# Editing an antibody against a SWIM zinc finger protein

A phenylalanine at the end of a helix, just ahead of an arginine and a pair of prolines, was the landmark of this site on a bacterial SWIM zinc finger family protein. The binder was an antibody Fv, numbered sequentially along each chain. All structures and changes in binding described here were predicted, not measured.

Target: MDLMTFIGKSSEANIGKAIREFSFRPPRVEIVEERENLVKAYVSTSEGGNFAVMLSEDTASCGCRDNFQKGEICKHILVLVFHLIKERNP

Starting design: VH: DVQLQQSGAELVRPGASVKLSCKASGYTFSRLNVHWVKQTPVHGLEWIGAIATFFDVNAYSQKFKGKATKTADKSSSTAYMELRSLTSEDSAVYYCTIEIHYHNYLDYWGQGTLVTVSS VL: DIVMTQSPKSMSMSVGERVTLSCKASENVDDDLSWYQQKPEQSPKLLIYGASNRFTGVPDRFTGSGSATDFTLTLSSVQAEDLADYYCGQRDPPQFTFGAGTKLELK

Predicted starting complex, target first:
């Protein structure tokens, strides 16, 4: 799966939120399942909550209000994407 | 172990600017937060700011906003700090020090760069 | 803004004495506190991280303790090479704050 696709679908505001969470404060990312075209994880940020996040080929979902109710690529999805980019670039 | 090599001492005039460098080796540069610290006999160690090099995100102590500007060059594994509008109060030893991402402490320190501002 | 208060400002000790240095935070900082040693004409170096963990190569006579707001650095038996300034540092991302330092001198 192409992780950059999720960034490209994201709003500038949500990208900014995720960058701030990722840069200095450790987000909590727990990978439950990781395959070539599927990632399932739990993500929490400094605002709290522990949200189930799924990436599948070109689709992403999260249980938070911004994704579940508004359909946005939320900061929780983006934090997972940034975590995966960091882990895959040693 | 991470090694930090800072640029040499600077003698500069009031009103000028100076750009200090800090080259890191022994660790993936994009996984480091590079911090800058000022030291004077009167104030001891003062934190200036940090740059998170993964996305080049800056944070500054309020005291040093407008005085210091930080950048980083991943291709050379080098962080920079520019001090502008120098006065005698900017005379100090300046350290770069690194925090391995998310450690919450300053793992390794550079040797320091003496900046002397003389009228 | 978090204020870090170190005490005493300085102290003079004899070799072999037990020394306790204090660092107090103006608000709860959990265990995100570290201790740094700066010997004369040297760069600072990390001694203690996470309030109580010795960094690599730090002698076991150095012990960090405390949590929340009250932290101490204890030297069980001061040696001549421990002549230095000692700073606590607190990390509250994105900010970092040093205390003013404690100067340890030998009699």
């Amino acid at each position: 799966m192409d992780l950059m696709t999720f960034i490209g679908k994201s709003s500038e505001a949500n990208i900014g939120k995720a960058i701030r969470e990722f840069s200095f404060r450790p987000p909590r990312v727990e990978i439950v399942e990781e395959r070539e075209n599927l990632v399932k994880a739990y993500v929490s940020t400094s605002e709290g909550g522990n949200f189930a996040v799924m990436l599948s080929e070109d689709t992403a979902s999260c249980g938070c209000r911004d994704n579940f109710q508004k359909g946005e690529i939320c900061k929780h999805i983006l934090v997972l994407v940034f975590h995966l980019i960091k882990e895959r670039n040693p | 172990d991470v090694q930090l090599q800072q640029s040499g001492a600077e003698l500069v005039r009031p009103g000028a600017s100076v750009k200090l460098s800090c080259k890191a080796s022994g660790y993936t540069f994009s996984r480091l937060n590079v911090h800058w610290v000022k030291q004077t006999p009167v104030h001891g160690l003062e934190w200036i700011g940090a740059i998170a090099t993964f996305f080049d995100v800056n944070a500054y102590s309020q005291k040093f906003k407008g005085k210091a500007t930080k950048t980083a060059d991943k291709s050379s594994s080098t962080a920079y700090m520019e001090l502008r509008s120098l006065t005698s109060e900017d005379s100090a030893v300046y350290y770069c020090t690194i925090e391995i991402h998310y450690h919450n402490y300053l793992d390794y320190w550079g040797q320091g760069t003496l900046v002397t501002v003389s009228s | 803004d978090i204020v870090m208060t170190q005490s005493p400002k300085s102290m003079s000790m004899s070799v072999g004495e037990r020394v306790t240095l204090s660092c107090k935070a103006s608000e709860n900082v959990d265990d995100d506190l570290s201790w740094y040693q700066q010997k004369p004409e040297q760069s600072p170096k990390l001694l203690i991280y996470g309030a109580s963990n010795r960094f690599t190569g730090v002698p076991d006579r150095f012990t960090g303790s405390g949590s929340a707001t009250d932290f101490t650095l204890t030297l069980s038996s001061v040696q001549a090479e421990d002549l230095a300034d000692y700073y606590c540092g607190q990390r509250d991302p994105p900010q970092f704050t040093f205390g003013a330092g404690t100067k340890l001198e030998l009699k």

## Trial 1: heavy-chain R31L/N33Y

Heavy-chain R31L/N33Y gave a predicted loss against the starting design, which remained the current lead. Both edits put more hydrophobic side chains into CDR-H1. Neither design could be placed reliably on the target, so contacts offered no explanation.

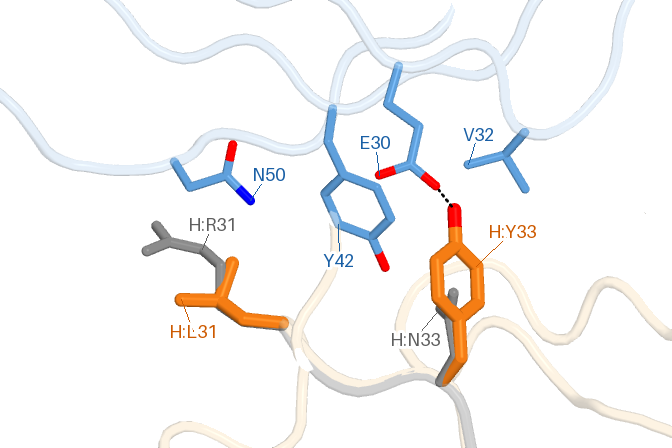
Heavy-chain R31L/N33Y near target E30, V32, Y42 and N50, with the old binder laid onto the new pose (old side chains gray, new ones orange, target residues blue). These views use one predicted model apiece and draw its polar contacts as dashes; only those that persist from model to model count as bonds in the text.

## Trial 2: light-chain R91K/P94E

Light-chain R91K/P94E strengthened the modelled interaction and became the current lead. A well-defined pose now emerged. In CDR-L3, K91 hydrogen-bonded to the backbone of target F24, while E94 lay against target R20, F24 and R25 and formed salt bridges with the arginines. An acid suited this basic patch, although the edits were not tested separately.

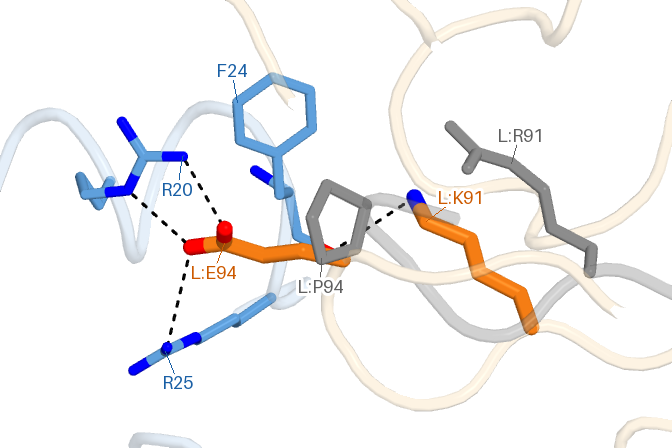
Light-chain R91K/P94E beside target R20, F24 and R25.

## Trial 3: heavy-chain F55H/Y102F

With heavy-chain F55H/Y102F, predicted affinity was far lower, and the pose became uncertain. In the current lead, F55 of CDR-H2 covered target I19, F22 and F82, and Y102 of CDR-H3 rested on target F22, P26 and P27. Polar histidine may have matched the first, hydrophobic patch poorly, but the tyrosine lost its hydroxyl at the same time.

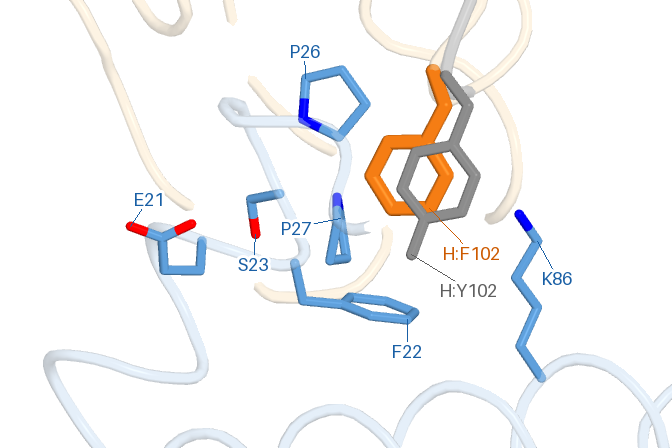
Heavy-chain Y102F laid onto the earlier pose, near target F22, P26 and P27.

## Trial 4: heavy-chain N33G/A59L

Heavy-chain N33G/A59L brought a large predicted loss. N33 had hydrogen-bonded to the backbone of target S23, and A59 in CDR-H2 had sat against target F24. Glycine lacked a side chain for that bond, and leucine may have crowded the ring, though the variant's placement was too doubtful to tell.

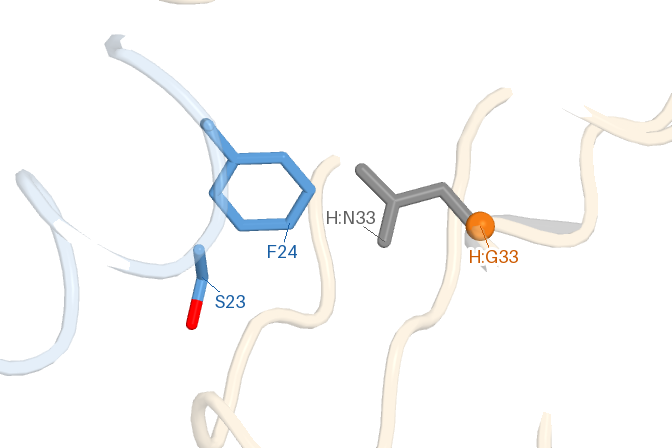
Heavy-chain N33G laid onto the earlier pose, near target S23 and F24.

## Trial 5: heavy-chain N58S/H101V

Heavy-chain N58S/H101V was inferior by the score and yielded no dependable pose. N58 had bonded to target R20 through its own backbone, which serine could in principle also do. H101 had contacted target F22 and K86, hydrogen-bonding to the former's backbone and to the latter. Valine could not supply those side-chain bonds, making it the likelier cause.

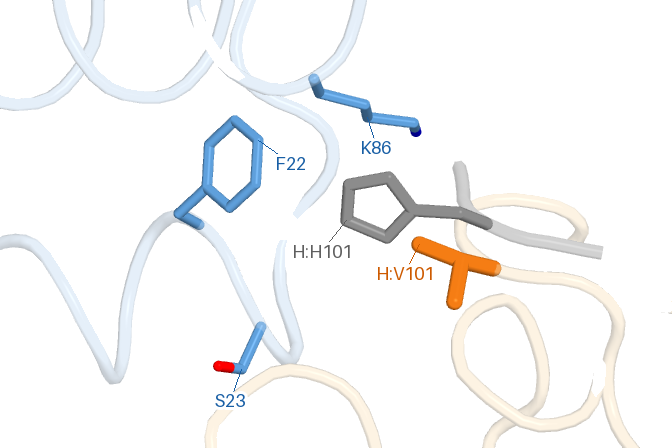
Heavy-chain H101V near target F22, S23 and K86.

## Trial 6: heavy-chain F55V and light-chain P93I

The modelled interaction got much weaker with heavy-chain F55V and light-chain P93I, and the pose was no longer secure. Valine was hydrophobic but probably too short to span target I19, F22 and F82 as phenylalanine had. Replacing the proline, which had leaned on target R25, may also have reshaped CDR-L3.

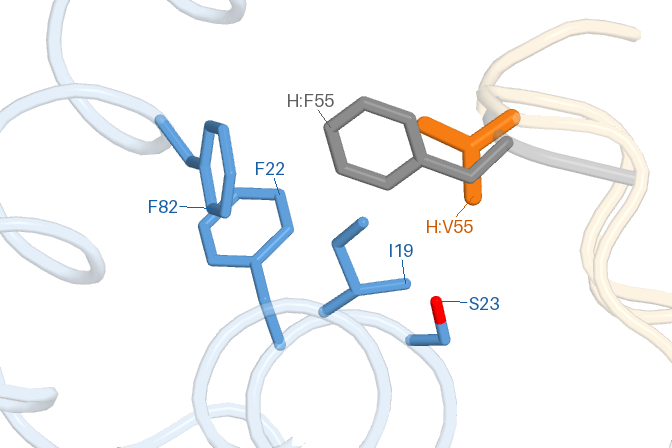
Heavy-chain F55V near target I19, F22 and F82.

## Trial 7: heavy-chain A52H/F54Y and light-chain P93V

Heavy-chain A52H/F54Y with light-chain P93V was far inferior by the score. In CDR-H2, A52 had nestled against target S23 and F24, and F54 against target F22 and K86; light-chain P93 had met target R25. Histidine may have overfilled the alanine's space, but without a trustworthy pose no edit could be singled out.

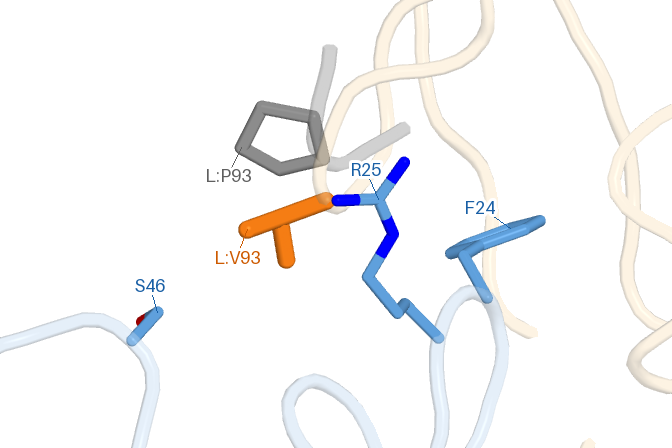
Light-chain P93V near target F24, R25 and S46.

## Trial 8: heavy-chain V57W and light-chain E94P

A large predicted loss followed heavy-chain V57W and light-chain E94P, leaving the binder's position unresolved. Restoring proline removed the charge that had paired with target R20 and R25. Tryptophan also added considerable bulk in CDR-H2, where valine had touched target F24. Either change could have been costly.

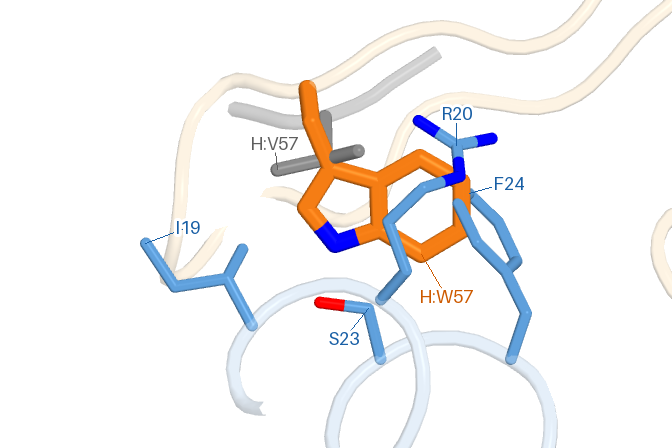
Heavy-chain V57W laid onto the earlier pose, near target R20, S23 and F24.

## Trial 9: heavy-chain R31W/F54M

Heavy-chain R31W/F54M lowered predicted affinity, and no convincing pose remained. R31 had lain along target K86 and hydrogen-bonded to its backbone. Tryptophan may have been too rigid to follow that path, while methionine gave up the flat ring that had faced target F22 and K86.

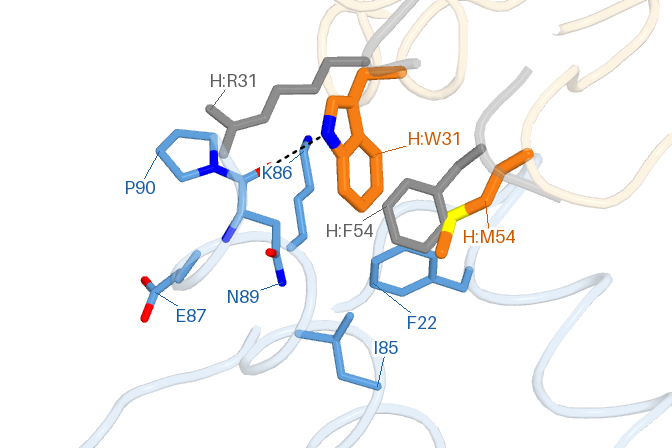
Heavy-chain R31W/F54M near target F22, K86, N89 and P90.

## Trial 10: heavy-chain R31H/N104M

Heavy-chain R31H/N104M produced a predicted gain and became the current lead. H31 kept contact with target K86, reached target P90, and hydrogen-bonded to the backbone of target N89 instead of K86. In CDR-H3, M104 met target P26, as asparagine had.

Elsewhere, heavy-chain T28 and Y102 gained hydrogen bonds to the backbones of target P90 and F22, respectively, and heavy-chain V57 reached target S23. The compact histidine may have let CDR-H1 settle closer to the target's tail.

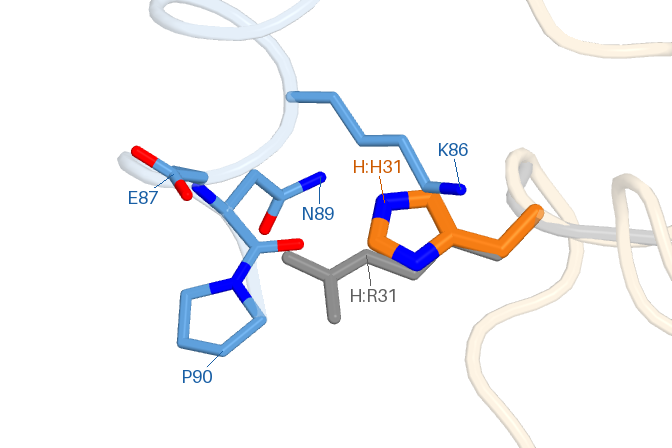
Heavy-chain R31H beside target K86, N89 and P90.

## Trial 11: heavy-chain Y102F and light-chain E94Y

Predicted affinity fell sharply with heavy-chain Y102F and light-chain E94Y, and the pose became unreliable. Phenylalanine lacked the hydroxyl available for Y102's bond to the backbone of target F22. Neutral tyrosine could not reproduce E94's salt bridges with target R20 and R25. These effects could not be separated.

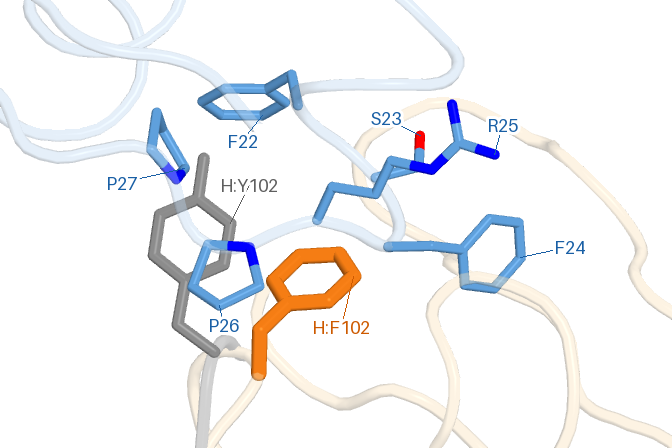
Heavy-chain Y102F laid onto the earlier pose, near target F22, P26 and P27.

## Trial 12: heavy-chain H31K/M104N

Heavy-chain H31K/M104N weakened the modelled interaction, although the pose held. K31 still touched target K86 but missed target N89 and P90, while N104 kept the contact with target P26. Heavy-chain T28 lost its bond to target P90, and heavy-chain Y102 let go of target F22. Lysine seemed a poorer fit to the tail, though the reversion at 104 may have contributed.

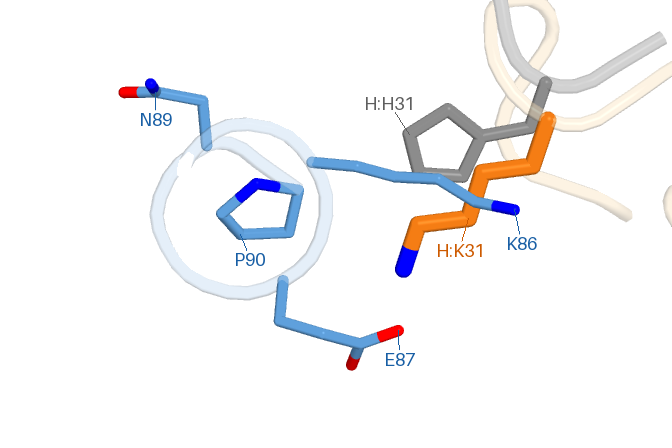
Heavy-chain H31K beside target K86, N89 and P90.

## Trial 13: heavy-chain A52T/F54W and light-chain E94L

Heavy-chain A52T/F54W with light-chain E94L led to a large predicted loss and an ill-defined pose. The heavy-chain edits added bulk against target S23 and F24, and against target F22 and K86. Leucine removed the charge facing target R20 and R25. Every replacement of E94 had now accompanied a steep decline, though always alongside other edits.

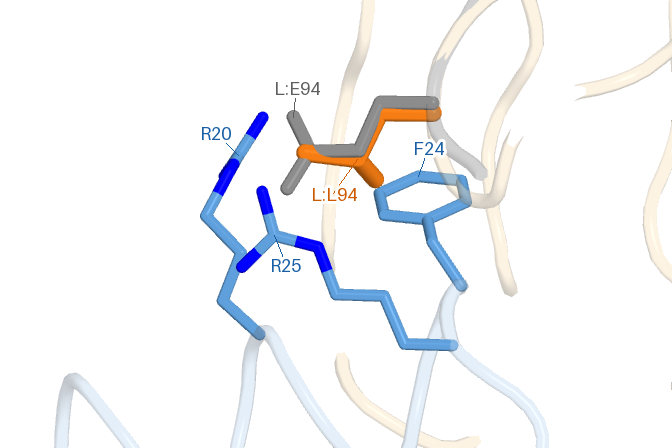
Light-chain E94L laid onto the earlier pose, near target R20, F24 and R25.

## Trial 14: heavy-chain H31R/N58Q

Heavy-chain H31R/N58Q was inferior by the score. Q58 preserved the backbone-mediated bond to target R20. R31 lay against target K86 and bonded to the backbones of K86 and N89, but it missed target P90, as did heavy-chain T28. As with lysine, this suggested that engaging the terminal proline mattered.

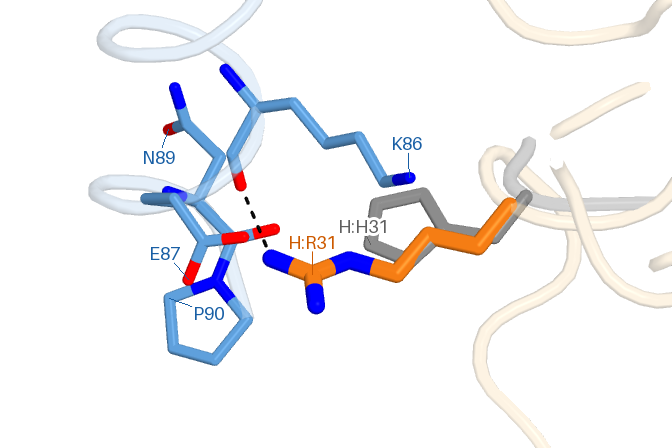
Heavy-chain H31R beside target K86, N89 and P90.

## Trial 15: heavy-chain F54L/Y102S

The modelled interaction was much weaker with heavy-chain F54L/Y102S, and the binder's placement was doubtful. Leucine replaced the ring against target F22 and K86. Serine was probably too short for tyrosine's contacts with target F22, P26 and P27. Each of the varied replacements for F54 had accompanied a predicted loss, hinting at a shape-specific fit.

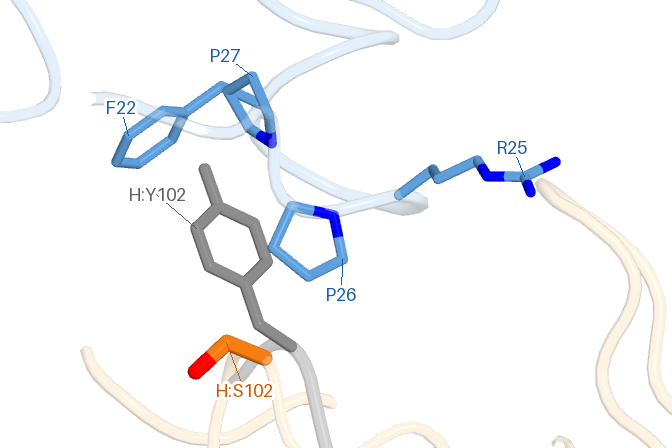
Heavy-chain Y102S near target F22, R25, P26 and P27.

## Trial 16: heavy-chain Y102G and light-chain F55H/P93K

Heavy-chain Y102G with light-chain F55H/P93K raised predicted affinity and became the current lead. G102 only grazed target P26, giving up tyrosine's other contacts. Light-chain K93 met target R25 as proline had, and position 55, in CDR-L2, had no persistent target contact before or after.

Heavy-chain H101 now reached target P26, and light-chain K91 settled against target F24, while heavy-chain V57 and M104 left target S23 and P26, respectively. Glycine may have allowed CDR-H3 to rearrange. The tyrosine was dispensable in this combination, so the earlier losses involving it may have come from the accompanying edits.

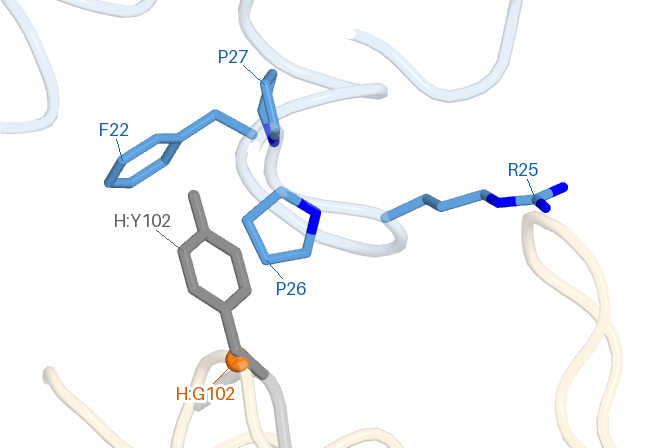
Heavy-chain Y102G near target F22, R25, P26 and P27.

## Trial 17: heavy-chain D56I and light-chain D92S

Heavy-chain D56I with light-chain D92S was superior by the score and was carried forward. Position 56 in CDR-H2 had no lasting target contact with either side chain, and position 92 in CDR-L3 merely brushed target R25 throughout. Both edits removed a negative charge, but the contacts did not explain the predicted gain.

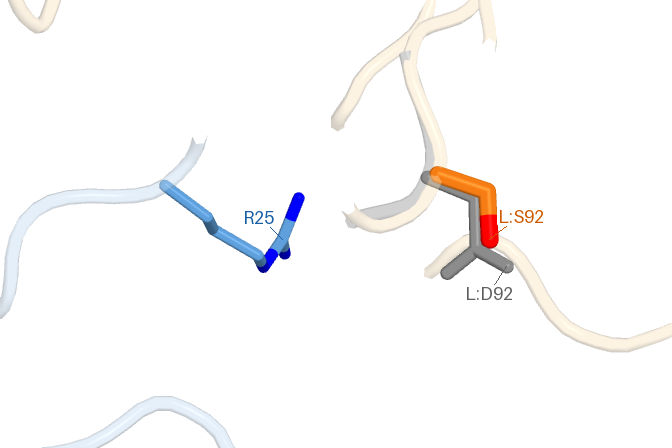
Light-chain D92S beside target R25.

## The resulting design

The best design came from trial 17. It carried heavy-chain R31H/D56I/Y102G/N104M and light-chain F55H/R91K/D92S/P93K/P94E. It was far superior to the start by the score, and its interface was modelled with confidence.

Final design: VH: DVQLQQSGAELVRPGASVKLSCKASGYTFSHLNVHWVKQTPVHGLEWIGAIATFFIVNAYSQKFKGKATKTADKSSSTAYMELRSLTSEDSAVYYCTIEIHGHMYLDYWGQGTLVTVSS VL: DIVMTQSPKSMSMSVGERVTLSCKASENVDDDLSWYQQKPEQSPKLLIYGASNRHTGVPDRFTGSGSATDFTLTLSSVQAEDLADYYCGQKSKEQFTFGAGTKLELK

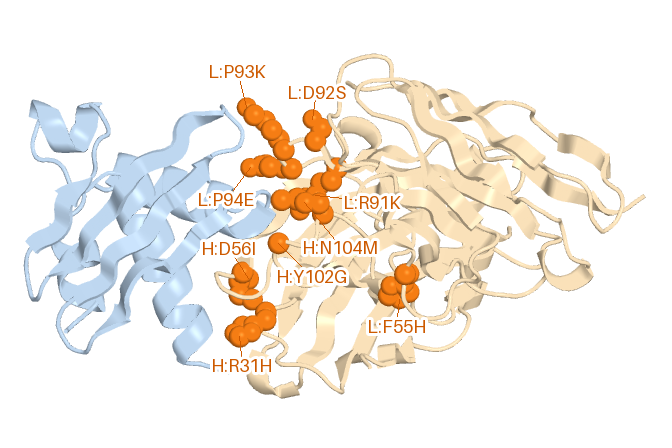
The whole final complex, with the target pale blue, the binder pale orange and side chains that differ from the start as orange spheres.

## What this target wants from a binder

The predictions favored hydrophobic cover for the helical residues. Heavy-chain F54 and F55 supplied aromatic rings against target I19, F22, F82 and K86, while compact heavy-chain A52, V57 and A59 surrounded target F24.

They also favored acids facing the arginines: in the final model, light-chain E94 paired with target R20, and light-chain D32 with target R25. Polar side chains at heavy-chain N33 and H101 and light-chain K91 bonded to the backbone of target S23, F22 and F24, respectively. At target K86, N89 and P90, designs with histidine at heavy-chain 31 fared better than those with arginine or lysine.

Because edits always came in groups, each preference remained an inference. The predictions argued against neutralizing light-chain E94, replacing heavy-chain F54 or F55, enlarging the small residues around target F24, and stripping the hydrogen-bonding side chains from heavy-chain N33 and H101.